# Substitutions in a minibinder against the uS3 KH domain

The target was the KH type-2 domain of small ribosomal subunit protein uS3 from Dehalococcoides mccartyi.

Target sequence: LRKAISKKYVDAAISQVDIERQSNKVTVSVRTARPGIVIGRGGQRVDEMRHFLEDLIGKKVQLNIVEIS

Starting binder sequence: NGERLIKVALDQIVKIYVSLQIMLEKSKKERKKILKSARNKVEETKKELEEIKKEEAKGEEEKEEYDRRIKRFDRLMKKFIKEFEKEAEALDN

Predicted starting complex, target first:
């Protein structure tokens, strides 16, 4: 019965986002059951996201996509 | 500073992005619902970022920095959603 609640969160493929800050760099680790979706064809989507984050933060961003089961 | 604002914005960007990518696999009716939900989530996140600004920004310079980040978040997310909407429309044709 309570399993129906998880359907409301269709994007549950992402479990956790961890942010580690260094002097001129921010490392963002995205833990996901579906890394292919996050990375995109030829890495296009992950590159778009990285530039997006860099524009927002004003710092260099390293994106790590970590697969979870 | 601005760590809370950045963390909230990054978390939502990633979640909305994944949601939009999954949308491309859905029916036309479901895609409309997901697009509406994504737009609503952007507005909800903006309100949360504004609250963080009110709590943490000290003085006019920090308020302007928070405002720039919130405006950039809004502009970039709306552009992102529009691009996915166009991609979804191409699938319908």
């Amino acid at each position: 019965l309570r399993k129906a609640i998880s359907k409301k969160y269709v994007d549950a493929a992402i479990s956790q986002v961890d942010i580690e800050r260094q002097s001129n760099k921010v490392t963002v680790s995205v833990r996901t059951a579906r890394p292919g979706i996050v990375i995109g064809r030829g890495g296009q989507r992950v590159d778009e996201m990285r530039h997006f984050l860099e524009d927002l933060i004003g710092k260099k961003v390293q994106l790590n996509i970590v697969e979870i089961s | 500073n601005g760590e809370r604002l950045i963390k909230v914005a990054l978390d939502q960007i990633v979640k909305i992005y994944v949601s939009l990518q999954i949308m491309l696999e859905k029916s036309k009716k479901e895609r409309k619902k997901i697009l509406k939900s994504a737009r609503n989530k952007v507005e909800e996140t903006k309100k949360e970022l504004e609250e963080i600004k009110k709590e943490e920004a000290k003085g006019e310079e920090e308020k302007e920095e928070y405002d720039r980040r919130i405006k950039r978040f809004d502009r970039l997310m709306k552009k992102f959603i529009k691009e996915f909407e166009k991609e979804a429309e191409a699938l319908d044709n």

All structures, and every gain, loss or lack of effect described here, were computed rather than measured.

## Q21E + F80L

In the starting binder, Q21 on helix 1 lay against target I37 and hydrogen-bonded to target R45, while F80 on helix 3 met target F52. The variant ranked about level with the start, which remained the working design. E21 formed a salt bridge with target R45 and L80 still reached target F52, but binder Y17 lost its packing against that arginine, perhaps offsetting the bridge.

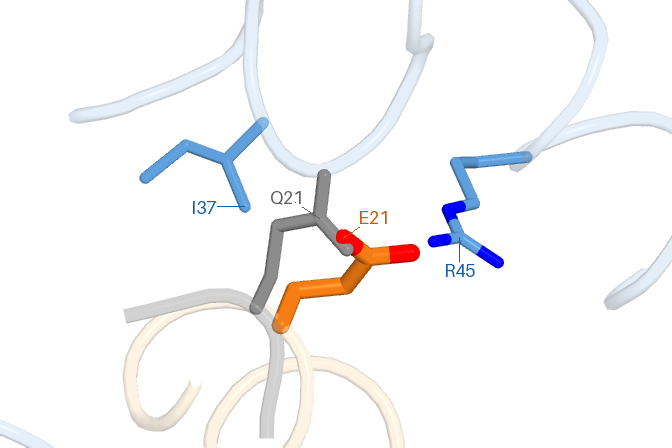
Q21E beside target I37 and R45, with the old side chain gray, the new one orange and target residues blue. Dashes in these pictures mark polar contacts in a single prediction; some don't hold up in repeat predictions, and the text doesn't count them.

## D11T + I22F

On helix 1, D11 only grazed target V17, as I22 did target I37. Predicted binding was essentially unchanged, and neither substitution was kept. The larger F22 reached target A13, R34 and I37, but this extra contact brought the pair no evident benefit.

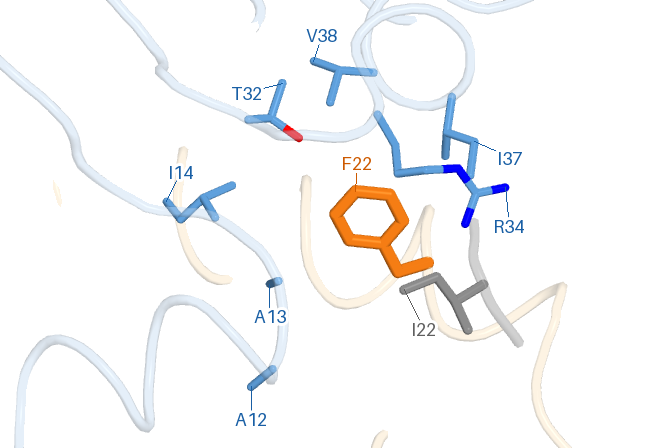
I22F near target A13, R34 and I37.

## V18A + F84E

V18 on helix 1 rested on target I14, and F84 on helix 3 lay along target R45. By the model, this variant was less likely to bind, and it was set aside. It could not be placed reliably on the target. Both substitutions removed nonpolar surface, a plausible cause, although their effects were not separated.

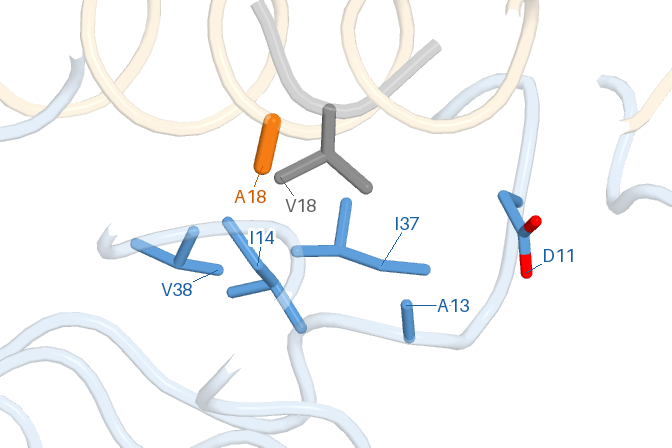
V18A near target I14, I37 and V38.

## I6L

I6, early in helix 1, contacted target I57. Leucine was computed to be neutral there and was not adopted. L6 only brushed target L56 and I57, suggesting that the exact fit of the isoleucine mattered little.

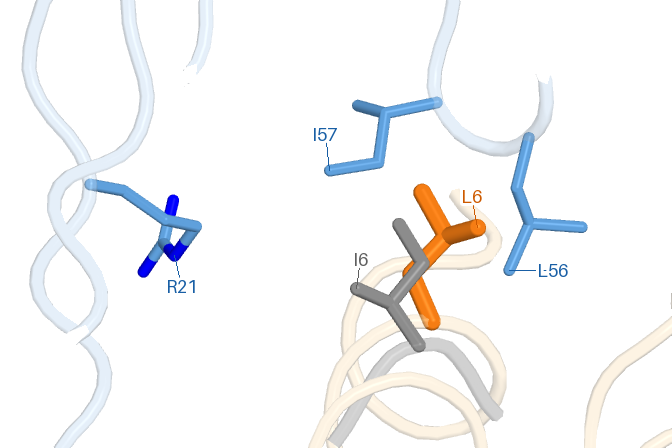
I6L with target R21, L56 and I57.

## E3K + K7R

On helix 1, E3 lay against target R21 and formed a salt bridge with it, while K7 touched target I19. The ranking hardly moved, so the working design stood. K3 and R7 kept the respective packing contacts, and the lost bridge appeared dispensable in this setting.

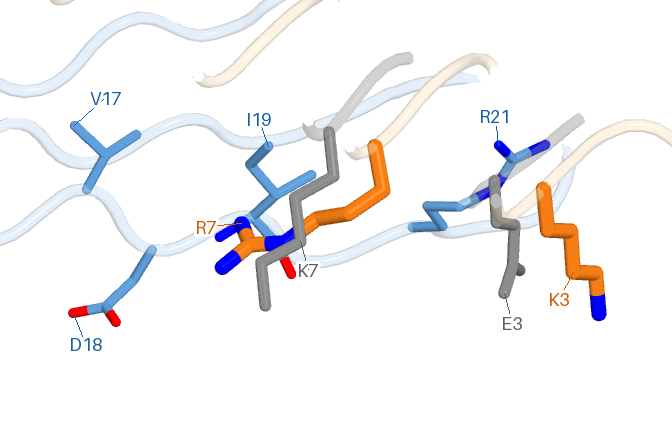
E3K + K7R beside target I19 and R21.

## I6T + F84H

This variant replaced I6, which contacted target I57, and F84, which contacted target R45. It was expected to be a weaker binder and was dropped. No dependable bound structure emerged. Both variants lacking F84 had now ranked lower, hinting that its ring was useful, but neither changed it alone.

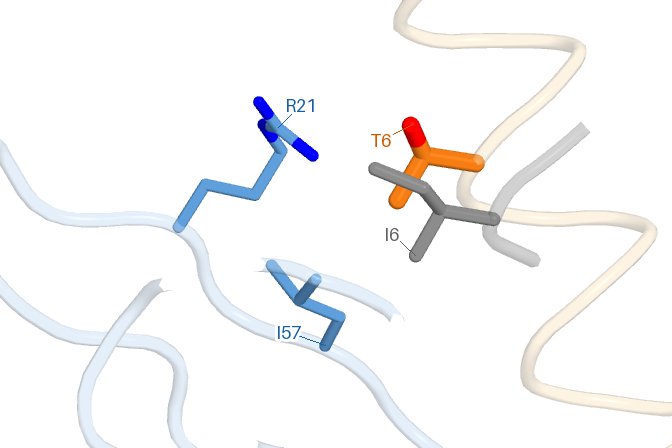
I6T near target R21 and I57.

## I6E

Here I6, the neighbor of target I57, became glutamate. The variant was predicted to bind more tightly and became the working design. E6 retained that contact and formed salt bridges with target R21 and K59. The binder also shifted, bringing its V14 against target L53 and its K15 against target V17. A carboxylate probably suited the two nearby positive charges better than a hydrocarbon side chain had.

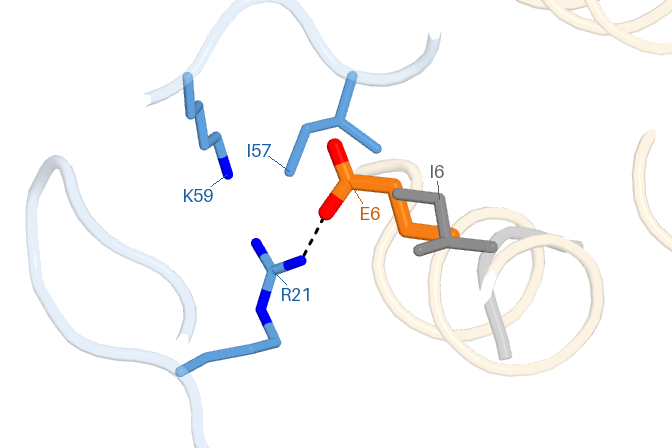
I6E among target R21, I57 and K59.

## A9L

A9 on helix 1 made only glancing contact with target L56. Leucine ranked higher and was carried forward. The contacts did not explain why: L9 had no persistent partner on the target, binder V14 left target L53, and binder Y17 lost a hydrogen bond to the backbone of target R45.

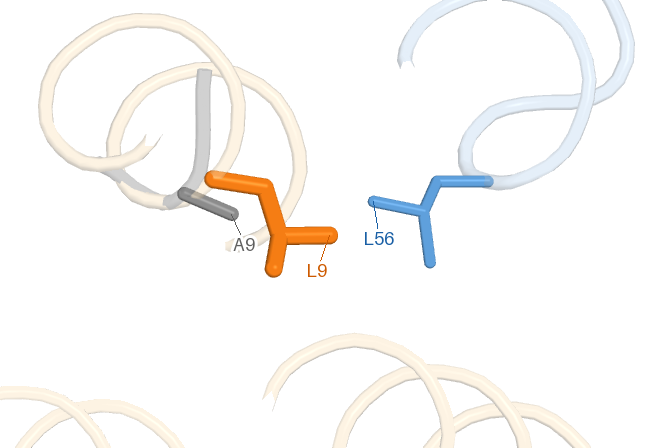
A9L beside target L56.

## E87Y

E87 on helix 3 formed a salt bridge with target R45. Its replacement by tyrosine was computed to be strongly unfavorable, and glutamate stayed. Y87 scarcely reached the arginine and binder F84 no longer lay against it, although binder Y17 regained its hydrogen bond to that residue's backbone. Losing the charge pair was the likeliest cause.

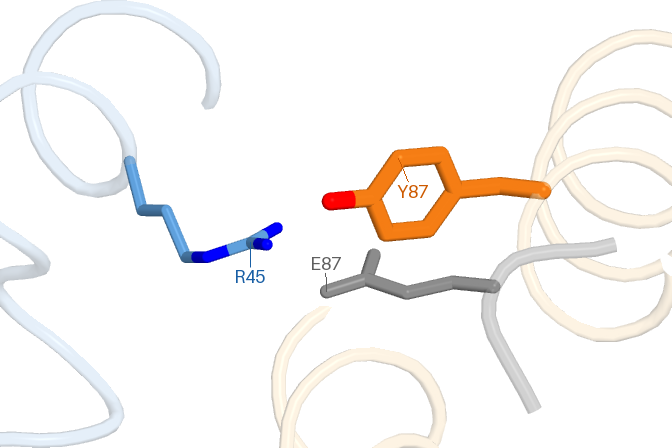
E87Y beside target R45.

## L76R

L76 on helix 3 sat against target F52. Arginine made no appreciable difference to predicted binding and was not retained. R76 preserved that contact and added a salt bridge to target D55, while binder I13 lost touch with target L56. The gain and the loss may have cancelled.

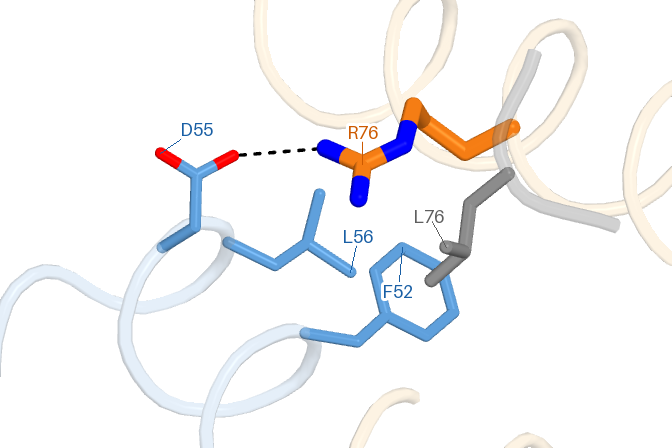
L76R with target F52, D55 and L56.

## Q21V

In the working design, Q21 leaned on target R45. The valine variant ranked about the same, leaving glutamine in place. V21 met target I37 instead, apparently trading one contact for another of similar worth.

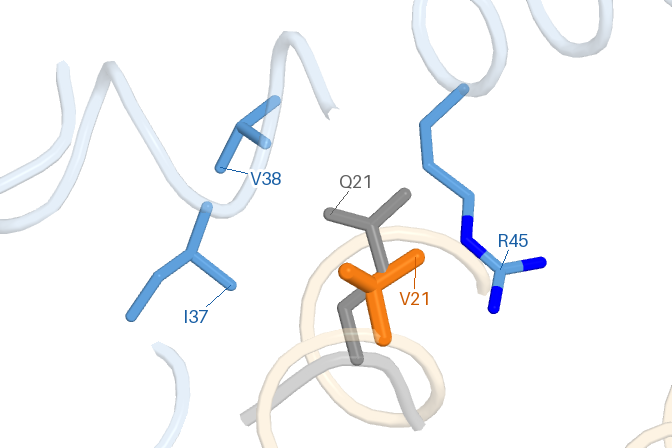
Q21V near target I37, V38 and R45.

## D11T + F80L

D11 lightly touched target V17 and I19, and F80 rested against target F52. The model judged this variant more likely to bind, and both substitutions entered the working design. T11 and L80 kept much the same partners, but packing changed elsewhere. Binder V14, Y17 and L76 gained target L53, F52 and L56, respectively, while binder E6, L10 and V14 lost target I57, L53 and M49.

The benefit may have come from this resettling along the target's helix. Each substitution had appeared earlier in a neutral pair on a different background, so neither could be credited alone.

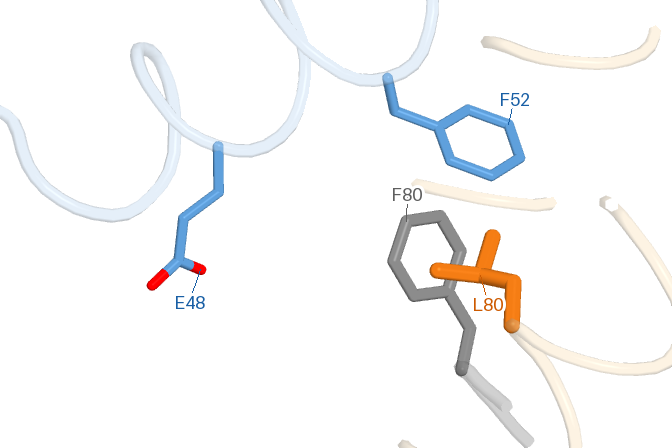
F80L beside target E48 and F52.

## I13Y + V18W

In the middle of helix 1, I13 contacted target F52, L53 and L56, and V18 contacted target I14, V38 and M49. The variant was predicted to bind far more weakly and was discarded. Y13 met target M49, F52 and L53, while W18 kept the valine's partners and added target R45. Some packing returned elsewhere, but binder E3 lost its bridge to target R21, and binder K15 and M77 parted from target I14 and F52. The two rings together were perhaps too bulky for this closely fitted surface.

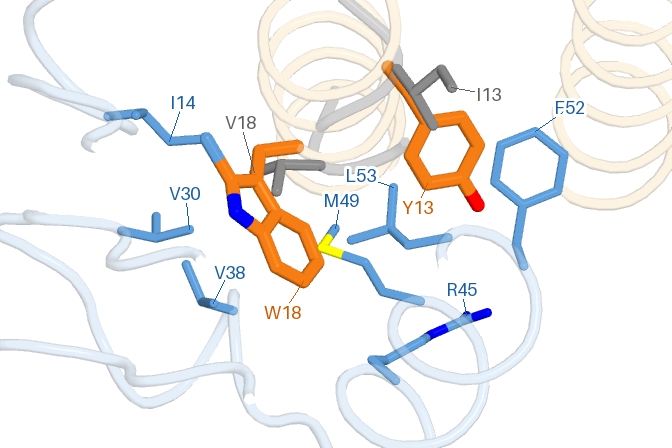
I13Y + V18W among target I14, V38, M49, F52 and L53.

## E6D + E87K

E6 bridged target R21 and K59, and E87 paired with target R45. This variant ranked far lower, so both glutamates were kept. The shorter D6 bridged only target R21, and K87 merely skimmed target E48. Binder E3 also lost its salt bridge, and binder K7 its contact with target I19. Placing a positive charge near target R45 was probably costly, given the result of E87Y, though shortening residue 6 may have contributed.

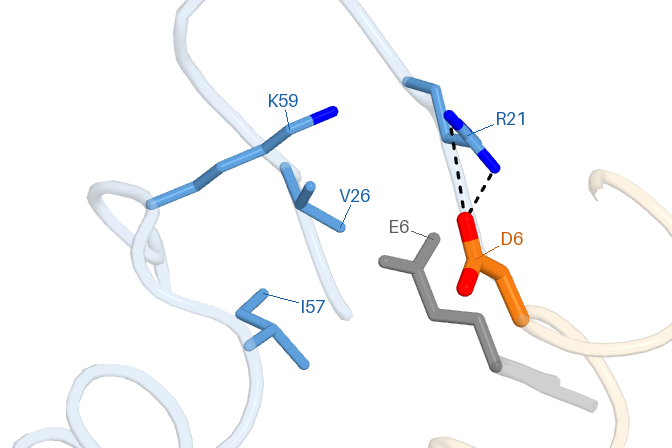
E6D with target R21, I57 and K59.

## Y17D + E25Q

On helix 1, Y17 lay across target M49 and F52, and E25 touched target I37. A much weaker binder was expected from these substitutions, and neither was adopted. D17 formed a salt bridge with target R45 and still met target M49, while Q25 grazed target R34 and I37. Binder V18 also lost target M49. The new bridge probably could not repay the exchange of an aromatic ring for a charge beside nonpolar residues, although the part played by E25Q was unresolved.

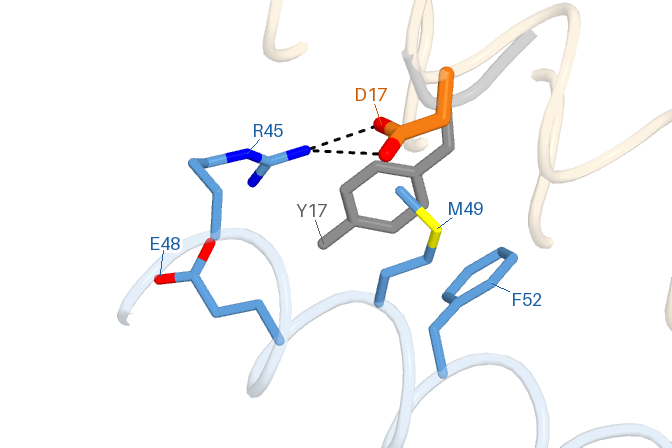
Y17D among target R45, E48, M49 and F52.

## E6L + L9A

E6 held its salt bridges to target R21 and K59, whereas L9 only just reached target L56. The pair was computed to be highly unfavorable, and the working design was unchanged. L6 lay against target R21 and I57 but could pair with neither positive charge, and A9 made no lasting contact. The lost bridges offered a likely reason, though the variant also undid the favorable A9L.

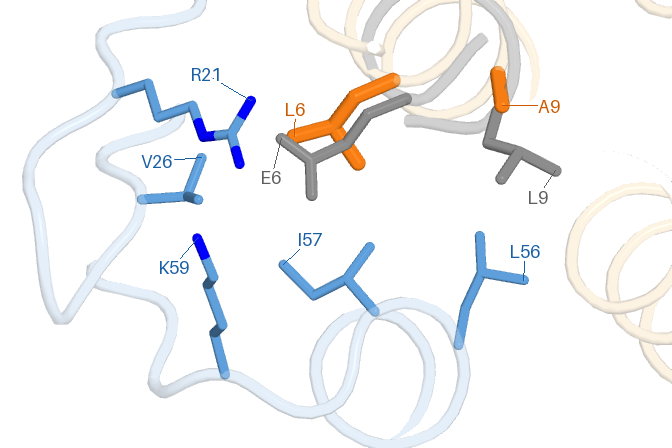
E6L + L9A near target R21, L56, I57 and K59.

## I13A + Q21I

I13 was seated against target F52, L53 and L56, while Q21 now made only marginal contact with target I37, V38 and R45. Tighter binding was predicted, and the variant became the working design. I21 settled against target I37 and R45, whereas A13 only brushed target L53 and L56. Binder L10, T11 and F73 gained target L53, V17 and L56, respectively, although binder K15 and V18 left target I14 and binder I22 left target I37. Alanine may have let its neighbors approach while isoleucine added nonpolar contact, but the two were not tested separately.

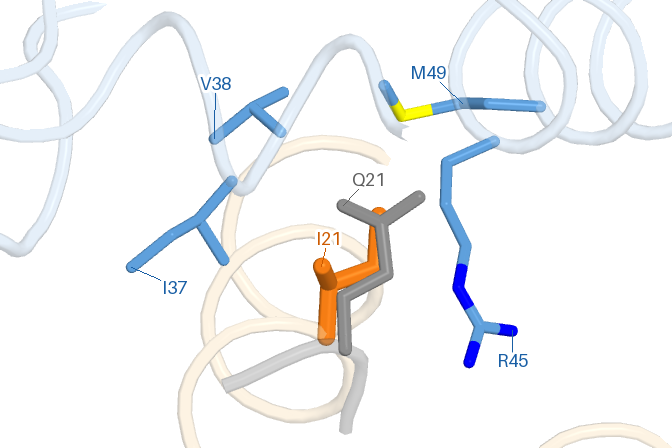
Q21I among target I37, V38, R45 and M49.

## I6E + A9L + D11T + I13A + Q21I + F80L

The best design overall carried these six substitutions. It ranked far higher than the start, and its interface was predicted with confidence.

Final binder sequence: NGERLEKVLLTQAVKIYVSLIIMLEKSKKERKKILKSARNKVEETKKELEEIKKEEAKGEEEKEEYDRRIKRFDRLMKKLIKEFEKEAEALDN

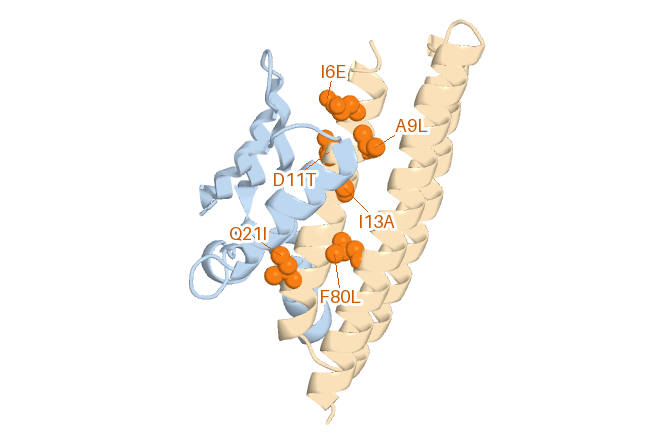
The final complex, with the target pale blue, the binder pale orange and side chains that differ from the start as orange spheres.

The predictions favored a largely nonpolar center. On binder helix 1, L10 and V14 joined the target's strands to target L53, Y17 covered target M49 and F52, and V18 and I21 reached target V38 and I37. From helix 3, binder F73, L76, M77 and L80 covered target F52 and L56. The best combination had a small residue at binder position 13, an aromatic one at 17 and moderately sized aliphatic ones at 18 and 21. Leucine was also preferred at 9, for reasons the contacts did not reveal.

Around this center, the predictions favored glutamate at binder position 6, reaching both target R21 and K59, and at position 87, facing target R45. They disfavored variants that replaced either glutamate, put large rings at both 13 and 18, or included an acid at 17 or a polar residue at 84, although much of this evidence came from paired substitutions. Extra salt bridges from binder positions 21 and 76 brought no computed advantage in the variants tried, so the value of a charge pair appeared to depend on where it sat and what packing it displaced.